# Reading an antibody interface on ribosomal protein uL29

A lone glycine leaves a gap among the leucines, valines and charged side chains on one helical face of the target, large ribosomal subunit protein uL29. The binder is an antibody Fv. Every structure and every change in binding here is computed, not measured.

Target: MAIIRKRNLLEMSVEELEKKLVELGEEVLREKGTVATHGKPANAGRYREMRRTIARIKTLLSRKAQKK

Starting binder: VH: EVKLQESGGGLVQPGGSMKLSCVASGFDFEDEAMSWVRQSPEKGLEWVAEILNTGDEIATHYAESVKGKFIISRDDSKSRLYLQMNSLRAEDTGIYYCVLTQIYGGLLEYWGQGTSVTVSS VL: DIQLTQSPAFMAASPGEKVTITCSVSSSINTYFLHWYQQKSETSPKPWIYGASNLASGVPVRFSGSGSGTSYSLTISSMEAEDAATYYCQQGRYLPITFGGGTKLEIK

This is the structural model for those sequences.
Amino acid sequence: MAIIRKRNLLEMSVEELEKKLVELGEEVLREKGTVATHGKPANAGRYREMRRTIARIKTLLSRKAQKK
Amino acid sequence: EVKLQESGGGLVQPGGSMKLSCVASGFDFEDEAMSWVRQSPEKGLEWVAEILNTGDEIATHYAESVKGKFIISRDDSKSRLYLQMNSLRAEDTGIYYCVLTQIYGGLLEYWGQGTSVTVSS
Amino acid sequence: DIQLTQSPAFMAASPGEKVTITCSVSSSINTYFLHWYQQKSETSPKPWIYGASNLASGVPVRFSGSGSGTSYSLTISSMEAEDAATYYCQQGRYLPITFGGGTKLEIK
Repeated sequence: MAIIRKRNLLEMSVEELEKKLVELGEEVLREKGTVATHGKPANAGRYREMRRTIARIKTLLSRKAQKK
Repeated sequence: EVKLQESGGGLVQPGGSMKLSCVASGFDFEDEAMSWVRQSPEKGLEWVAEILNTGDEIATHYAESVKGKFIISRDDSKSRLYLQMNSLRAEDTGIYYCVLTQIYGGLLEYWGQGTSVTVSS
Repeated sequence: DIQLTQSPAFMAASPGEKVTITCSVSSSINTYFLHWYQQKSETSPKPWIYGASNLASGVPVRFSGSGSGTSYSLTISSMEAEDAATYYCQQGRYLPITFGGGTKLEIK
């Protein structure tokens, strides 16, 4: 299940997308620490979905930069 | 644990083509963003292209200097990253690195040892 | 495109000296996207400091990073011979991903 639905991301401003990118990135870093210590994330499904959501945000930010 | 190994470099004449390959292991390849970065004495470190999985599609992005000439691709079943390089010029000369990219911060987290590409007549 | 300007391009330091390398970014970025790499001769770059101030795994505590906005620095509190290398800053927020020109640090 997605952390943030794709259609909600499409409605976000550049500023909102960047804030979310940083928030999710910090959460992913915490889970990477768990993987390093315990060999697996606390919630593998959420860990994967956070990374996918981050990828969607980055792609949207790139596309918004191409539009002038 | 994470291992990246490039191959396919060498000498090529201007106007020629070359395909680089990178074998990856030690991580869930299909879930990670991958990049190519090159290095030369004249231009230093230069990001070339990236490829990432959004869950819905495979997205690619290119440096302006290689757009339309280079094609990044991946084969998730073989954990391989590729860079097809066409219409090569002298300024494409350099060491090409396969890189595991931390997408959220843009950190170039793990680098292969590089493969050398020389474009010369 | 975001330009990163490193200073100095070259320097040498004696063992025990404090070393400071700077990276100027053409537009303000969140510290989260500013990274440093160490590269020794004949090897690929290695992550050294990420998110402006976080040491990568295995990096000695004599290294530190600081800065915000358009101005960032990498500091070695006490130079050691093994610290001789080229250091690069990099921004990861905007495409194209860009690097500084590098700072070659030598031991006296």

Binder residues are marked heavy or light and numbered sequentially along each chain, not by an antibody scheme. Unmarked residues are the target's. Each round mutates the parent, the best design so far.

## Round 1

Q: Are heavy glycine 55 to proline and tyrosine 104 to phenylalanine predicted to strengthen binding? The glycine grazes Arg52 and Arg56; the tyrosine packs against Gly25, Val28, Leu29 and Ile54.

A: Yes, and both carry forward. Heavy Pro55 rests against both arginines, while heavy Phe104 trades Val28 for Leu21 and Val22. Without a hydroxyl, the ring may suit this hydrophobic patch better, though either mutation could be responsible.

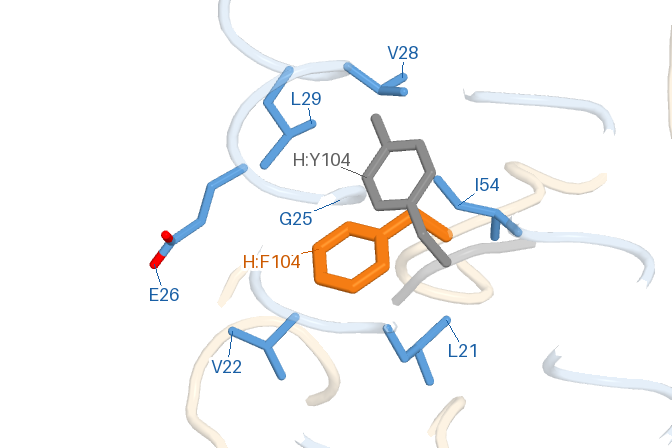
Heavy tyrosine 104 to phenylalanine, old side chain gray and new orange, with target Leu21, Val22, Gly25 and Ile54 in blue. The close-ups each come from a single predicted structure, whose polar contacts are dashed; only those that persist from model to model count as bonds in the text.

## Round 2

Q: Are light alanine 56 to glutamine and proline 96 to serine likely to hurt the interaction? Neither position holds a steady contact.

A: No, they should help, and both join the parent. Neither new residue engages the target, but light Tyr94 now packs against and hydrogen-bonds to Glu18. Serine may let that loop settle differently.

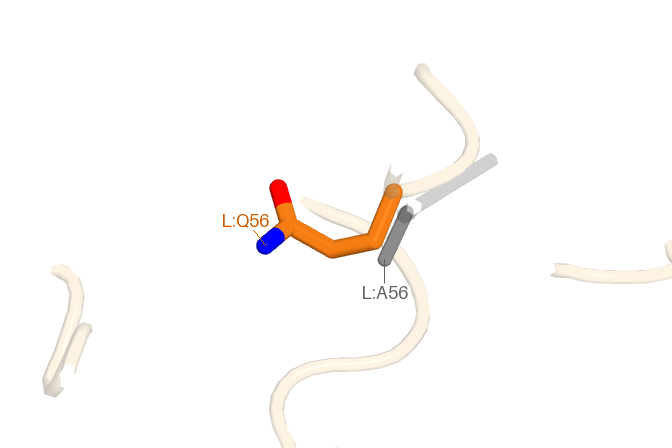
Light alanine 56 to glutamine, with no target residue near enough to draw.

## Round 3

Q: Do heavy leucine 52 to glutamine and light tyrosine 94 to tryptophan make predicted binding better or worse? The leucine touches Ala55; the tyrosine meets Glu18, Leu21 and Leu61 and makes a backbone hydrogen bond with Lys58.

A: Much worse. Glutamine still touches Ala55, and tryptophan adds Val14 but loses the Lys58 bond. A polar group against Ala55 or an oversized ring could be the cost.

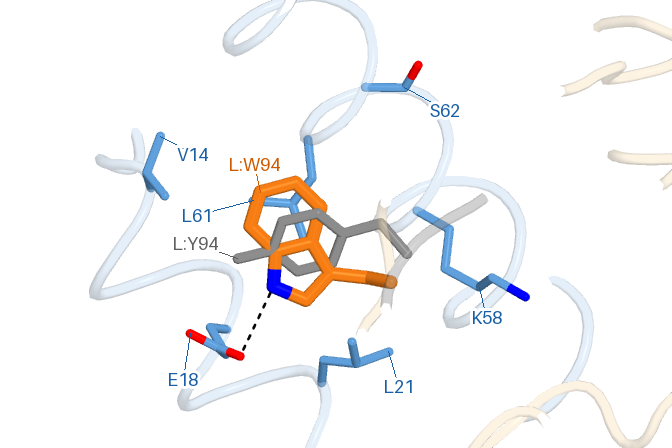
Light tyrosine 94 to tryptophan, near Val14, Glu18, Leu21 and Leu61.

## Round 4

Q: Will heavy proline 55 to glutamate, glutamine 102 to tyrosine and phenylalanine 104 to aspartate, with light glycine 92 to tryptophan, strengthen modelled binding? Proline lies on Arg52 and Arg56, phenylalanine covers the Gly25 patch, and the others make only glancing contacts.

A: No, it weakens greatly. The binder shifts, and although light Trp92 reaches Leu21 and Lys58, the new heavy residues only skim the target. Aspartate is probably a poor match for a hydrophobic patch.

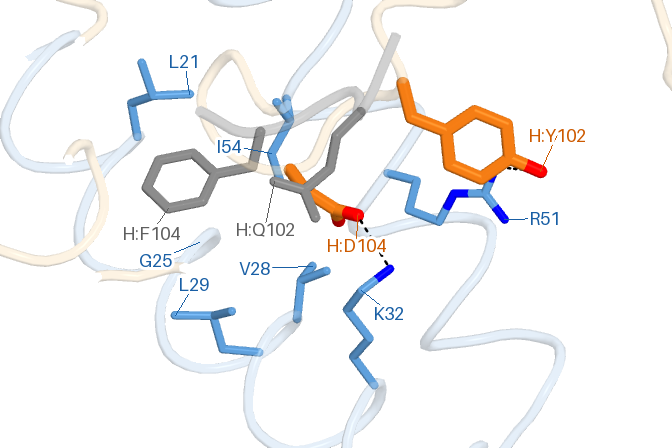
Heavy phenylalanine 104 to aspartate and glutamine 102 to tyrosine, near Val28, Lys32 and Arg51.

## Round 5

Q: Would you expect heavy aspartate 56 to tryptophan and glutamate 57 to leucine to do harm? Aspartate forms salt bridges with Lys6 and Arg56, glutamate with Arg63.

A: Yes, severe harm is predicted. Tryptophan lies against Arg56 and leucine brushes Ala55, but the salt bridges vanish. This basic surface seems to favor acidic partners.

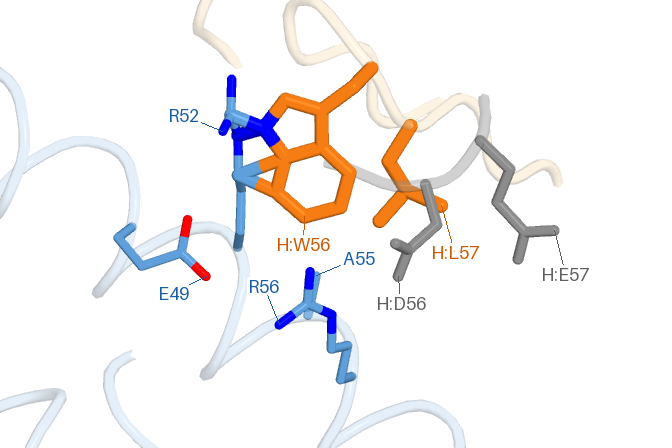
Heavy aspartate 56 to tryptophan and glutamate 57 to leucine near Arg52, Ala55 and Arg56, with the old binder overlaid on the new pose.

## Round 6

Q: Is modelled binding better or worse with heavy proline 55 to valine and aspartate 56 to arginine, plus light asparagine 30 to aspartate and tyrosine 94 to lysine? The heavy pair meets Lys6, Arg52 and Arg56; asparagine grazes Val22, and tyrosine spans Glu18, Leu21 and Leu61.

A: Far worse. Heavy Val55 and light Asp30 keep their predecessors' contacts, but light Lys94 disengages and heavy Arg56 sits beside the target's Arg56. Charge repulsion and lost packing are plausible causes.

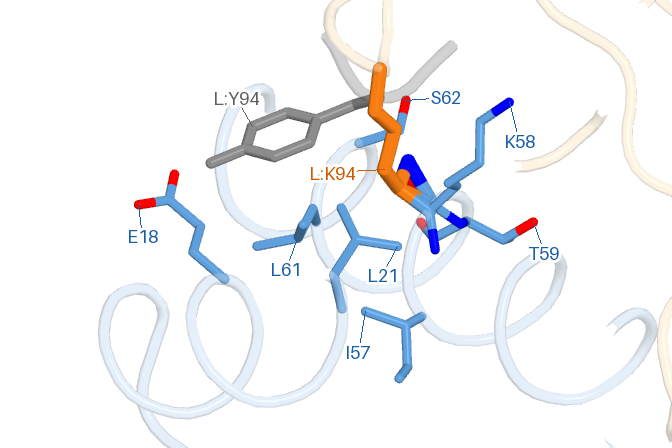
Light tyrosine 94 to lysine, near Glu18, Leu21, Lys58 and Leu61.

## Round 7

Q: Should light tyrosine 32 to phenylalanine and arginine 93 to glutamine tighten predicted binding? Tyrosine touches Val22 and Leu29 and hydrogen-bonds to Glu26; arginine pairs with Glu18.

A: No, it loosens sharply. Glutamine still hydrogen-bonds to Glu18, but light Phe32 loses Glu26 and Leu29, and heavy Phe104 slips off Leu21 and Val22. The missing hydroxyl may have positioned both rings.

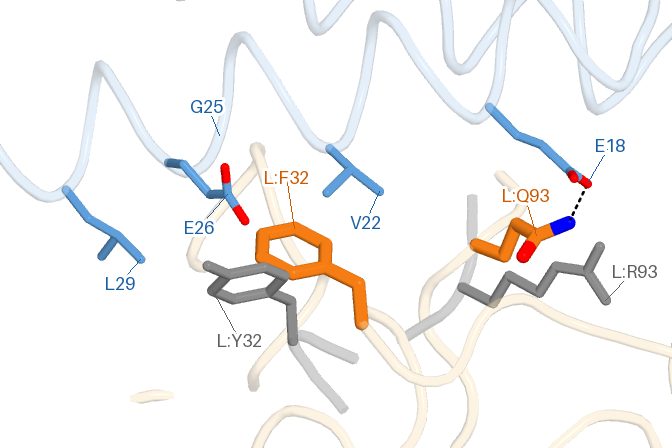
Light tyrosine 32 to phenylalanine and arginine 93 to glutamine, near Glu18, Val22 and Glu26.

## Round 8

Q: Are heavy phenylalanine 104 to tyrosine and light glycine 92 to alanine likely to hurt? Phenylalanine contacts Leu21, Val22, Gly25, Leu29 and Ile54; glycine skims Lys58.

A: Yes, binding is predicted to weaken. Heavy Tyr104 hydrogen-bonds to Lys32 but leaves Leu21, Val22 and Leu29, as though its hydroxyl draws the ring away. Light Ala92 holds no contact and may share the blame.

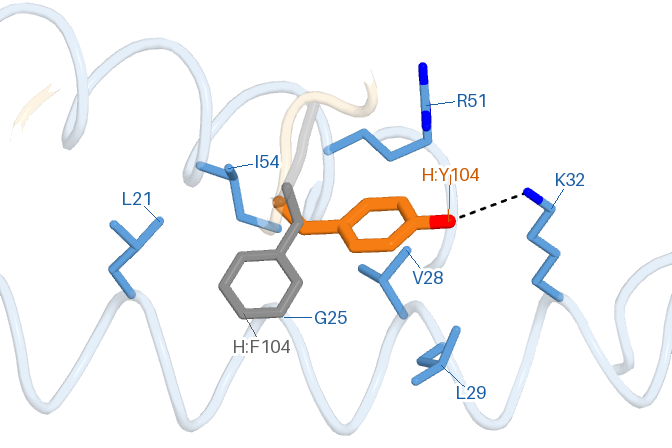
Heavy phenylalanine 104 to tyrosine, near Gly25, Val28, Lys32 and Ile54.

## Round 9

Q: Do heavy aspartate 56 to valine and light tyrosine 94 to methionine leave predicted binding better or worse? Aspartate bridges Lys6 and Arg56; tyrosine engages Glu18, Leu21, Lys58 and Leu61.

A: Much worse. Valine only grazes Lys6, and methionine keeps just Glu18 and Leu61. Nonpolar contact apparently cannot replace the lost salt bridges and hydrogen bonds.

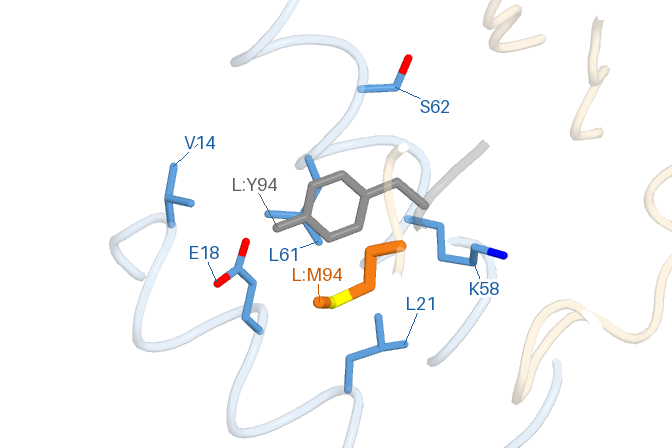
Light tyrosine 94 to methionine, near Glu18, Leu21 and Leu61.

## Round 10

Q: Will heavy isoleucine 103 to methionine and phenylalanine 104 to leucine give a stronger modelled grip? Isoleucine touches Ile54 and makes a backbone hydrogen bond with Lys58; phenylalanine covers the Gly25 patch.

A: No, a far weaker one. Methionine gains Ala55 but drops the hydrogen bond, while leucine misses Leu21, Val22 and Leu29. Shape seems to matter as well as hydrophobicity.

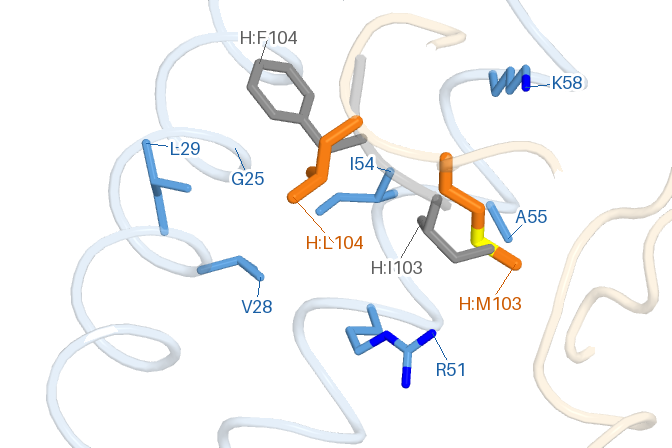
Heavy isoleucine 103 to methionine and phenylalanine 104 to leucine, near Gly25, Val28, Ile54 and Ala55.

## Round 11

Q: Are heavy glutamine 102 to leucine and glycine 106 to tryptophan expected to damage binding? Both original residues brush Lys58, and glutamine also brushes Lys32.

A: Yes, badly, in the prediction. Leucine packs against Lys32 and tryptophan against Ile54 and Lys58, but heavy Ile103 loses its Lys58 bond and heavy Phe104 leaves Leu21 and Val22. The bulk probably displaces these neighbors.

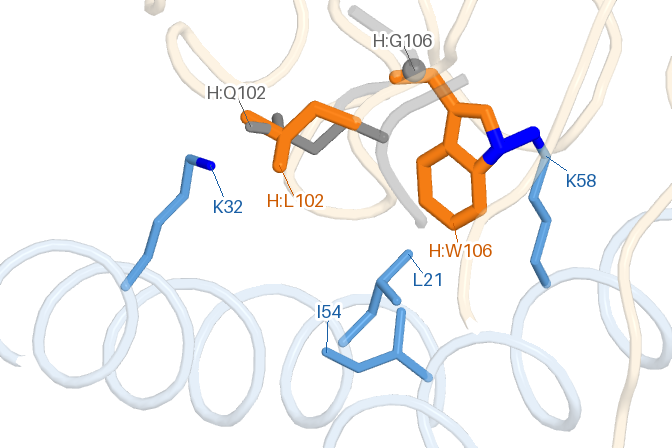
Heavy glutamine 102 to leucine and glycine 106 to tryptophan, near Lys32, Ile54 and Lys58.

## Round 12

Q: Is predicted binding better or worse after heavy glutamate 32 to asparagine and threonine 54 to serine, plus light tyrosine 94 to aspartate and leucine 95 to serine? Glutamate pairs with Arg51, threonine touches Ala55 and Arg56, tyrosine spans Glu18, Leu21 and Leu61, and leucine meets Lys58 and Ser62.

A: Worse. Asparagine and aspartate hold no steady contacts, and both serines touch less. Losing the ring may matter most, especially with an acid placed near Glu18.

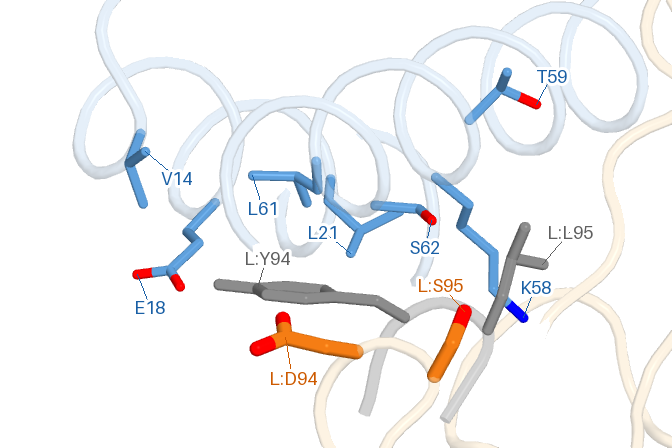
Light tyrosine 94 to aspartate and leucine 95 to serine, near Glu18, Lys58, Leu61 and Ser62.

## Round 13

Q: Will heavy aspartate 56 to alanine, with light tyrosine 32 to isoleucine, tyrosine 94 to glutamine and leucine 95 to isoleucine, strengthen computed binding? The originals engage Lys6 and Arg56, Glu26, Glu18 and Ser62, respectively.

A: No, it falls steeply. The modelled arrangement is too uncertain to read contacts from; perhaps too many anchors go at once.

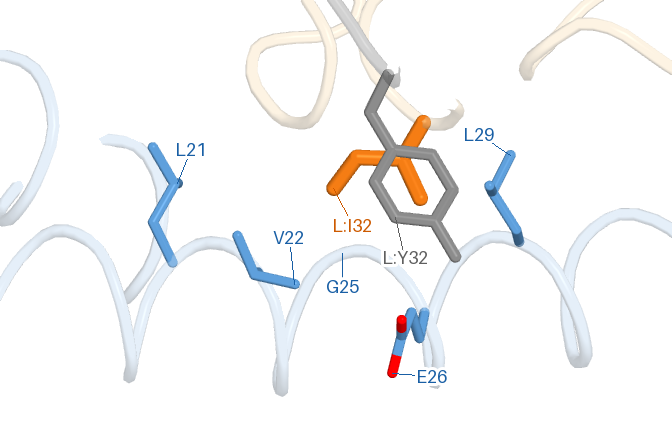
Light tyrosine 32 to isoleucine, near Val22, Glu26 and Leu29.

## Round 14

Q: Are heavy proline 55 to isoleucine and aspartate 56 to tryptophan, plus light arginine 93 to threonine and tyrosine 94 to serine, likely to hurt? The heavy pair meets Lys6, Arg52 and Arg56; both light residues hold Glu18.

A: Yes, they probably do. Isoleucine keeps Arg52, tryptophan spreads across Lys6, Leu9 and Arg56, and serine touches Lys58 and Leu61. Neither new light residue holds Glu18, and the added packing seems not to repay the lost salt bridges.

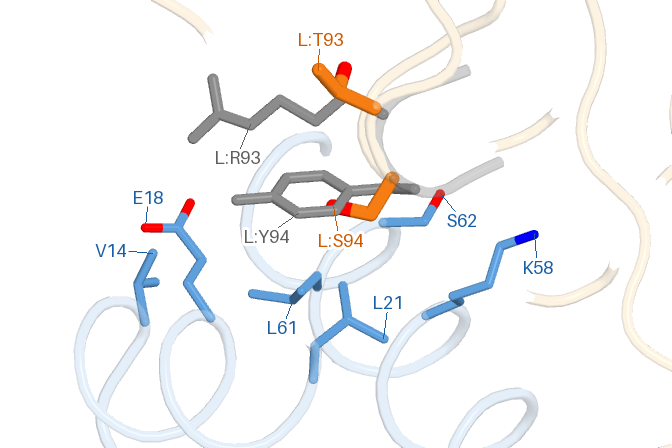
Light arginine 93 to threonine and tyrosine 94 to serine, near Glu18, Lys58 and Leu61.

## Round 15

Q: Do heavy leucine 52 to phenylalanine and isoleucine 58 to valine, with light glutamine 56 to alanine and leucine 95 to serine, make modelled binding better or worse? Only the leucines hold contacts, the heavy with Ala55 and the light with Lys58 and Ser62.

A: Neither; it looks about equal, so the parent stays. Phenylalanine keeps Ala55, while serine merely skims Lys58 and Ser62. These positions seem tolerant, unless opposing effects cancel.

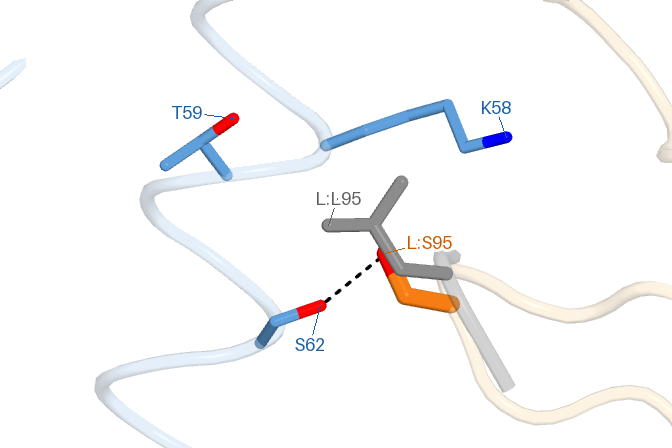
Light leucine 95 to serine, near Lys58, Thr59 and Ser62.

## Round 16

Q: Will heavy glutamate 32 to tyrosine, leucine 52 to phenylalanine and glycine 106 to asparagine, with light arginine 93 to tyrosine, strengthen predicted binding? Glutamate pairs with Arg51 and arginine with Glu18; leucine touches Ala55 and glycine grazes Lys58.

A: Yes, and all four carry forward. Heavy Tyr32 packs against Arg51, heavy Phe52 keeps Ala55, and heavy Asn106 hydrogen-bonds to Lys58. Light Tyr93 only brushes Glu18, and light Tyr94 loses its hydrogen bond there. The gains apparently outweigh the lost salt bridges, though no mutation is isolated.

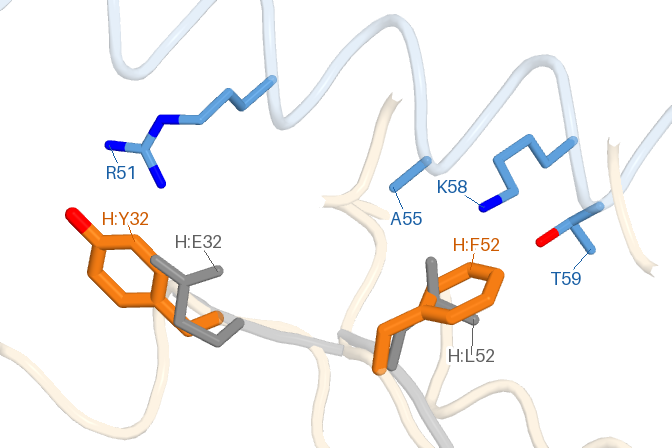
Heavy glutamate 32 to tyrosine and leucine 52 to phenylalanine, near Arg51 and Ala55.

## Round 17

Q: Would heavy tyrosine 32 to glutamine, alanine 59 to leucine and phenylalanine 104 to isoleucine, with light tyrosine 93 to phenylalanine, be expected to hurt? Heavy Tyr32 lies on Arg51 and phenylalanine on the Gly25 patch; alanine grazes Thr59 and light Tyr93 grazes Glu18.

A: Yes, the predicted loss is large. Light Phe93 packs against Glu18, but glutamine and leucine only skim the target, and isoleucine loses Val22 and Leu29. Removing two well-seated rings is a likely cause.

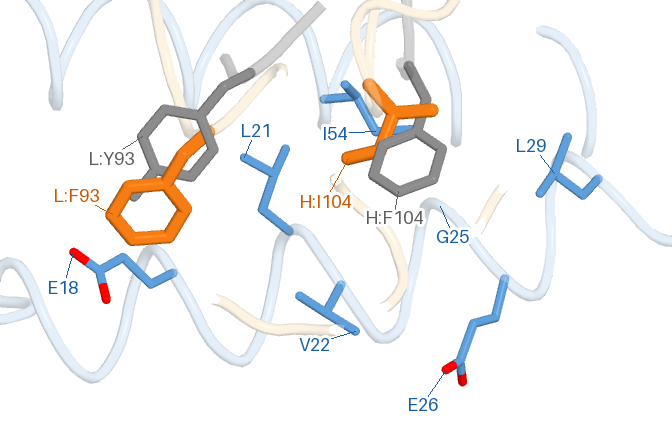
Heavy phenylalanine 104 to isoleucine and light tyrosine 93 to phenylalanine, near Glu18, Leu21, Gly25 and Ile54.

## What this target wants

The best design, from round 16, combines the mutations of rounds 1, 2 and 16. It is predicted to bind far better than the start, with moderate confidence in its interface.

Final binder: VH: EVKLQESGGGLVQPGGSMKLSCVASGFDFEDYAMSWVRQSPEKGLEWVAEIFNTPDEIATHYAESVKGKFIISRDDSKSRLYLQMNSLRAEDTGIYYCVLTQIFGNLLEYWGQGTSVTVSS VL: DIQLTQSPAFMAASPGEKVTITCSVSSSINTYFLHWYQQKSETSPKPWIYGASNLQSGVPVRFSGSGSGTSYSLTISSMEAEDAATYYCQQGYYLSITFGGGTKLEIK

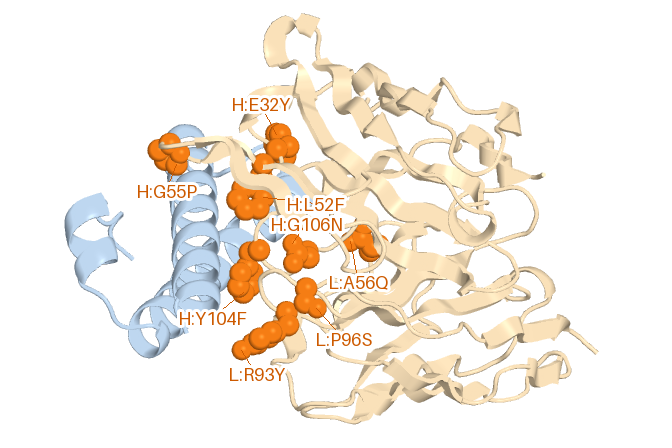
The whole final complex, target pale blue and binder pale orange, with side chains that differ from the start as orange spheres.

The predictions favor phenylalanine at heavy 104, over Leu21, Val22, Gly25, Leu29 and Ile54, with heavy Ile103 beside it. They also favor tyrosines at light 32, hydrogen-bonding to Glu26, and light 94, against Glu18, Leu21 and Leu61.

On the basic surface they favor an acid at heavy 56, facing Lys6 and Arg56, and the best design keeps acids at heavy 31, 57 and 109 for Arg48, Arg63 and Lys32. Heavy Pro55 and Tyr32 pack against arginines, and heavy Asn106 offers Lys58 a small polar partner. The salt bridges to Arg51 and Glu18 appear replaceable.

The predictions disfavor charged or aliphatic residues at heavy 104, losing the acid at heavy 56, replacing light Tyr32 or Tyr94, and crowding heavy 102 and 106. Because mutations always come in groups, each preference remains an inference.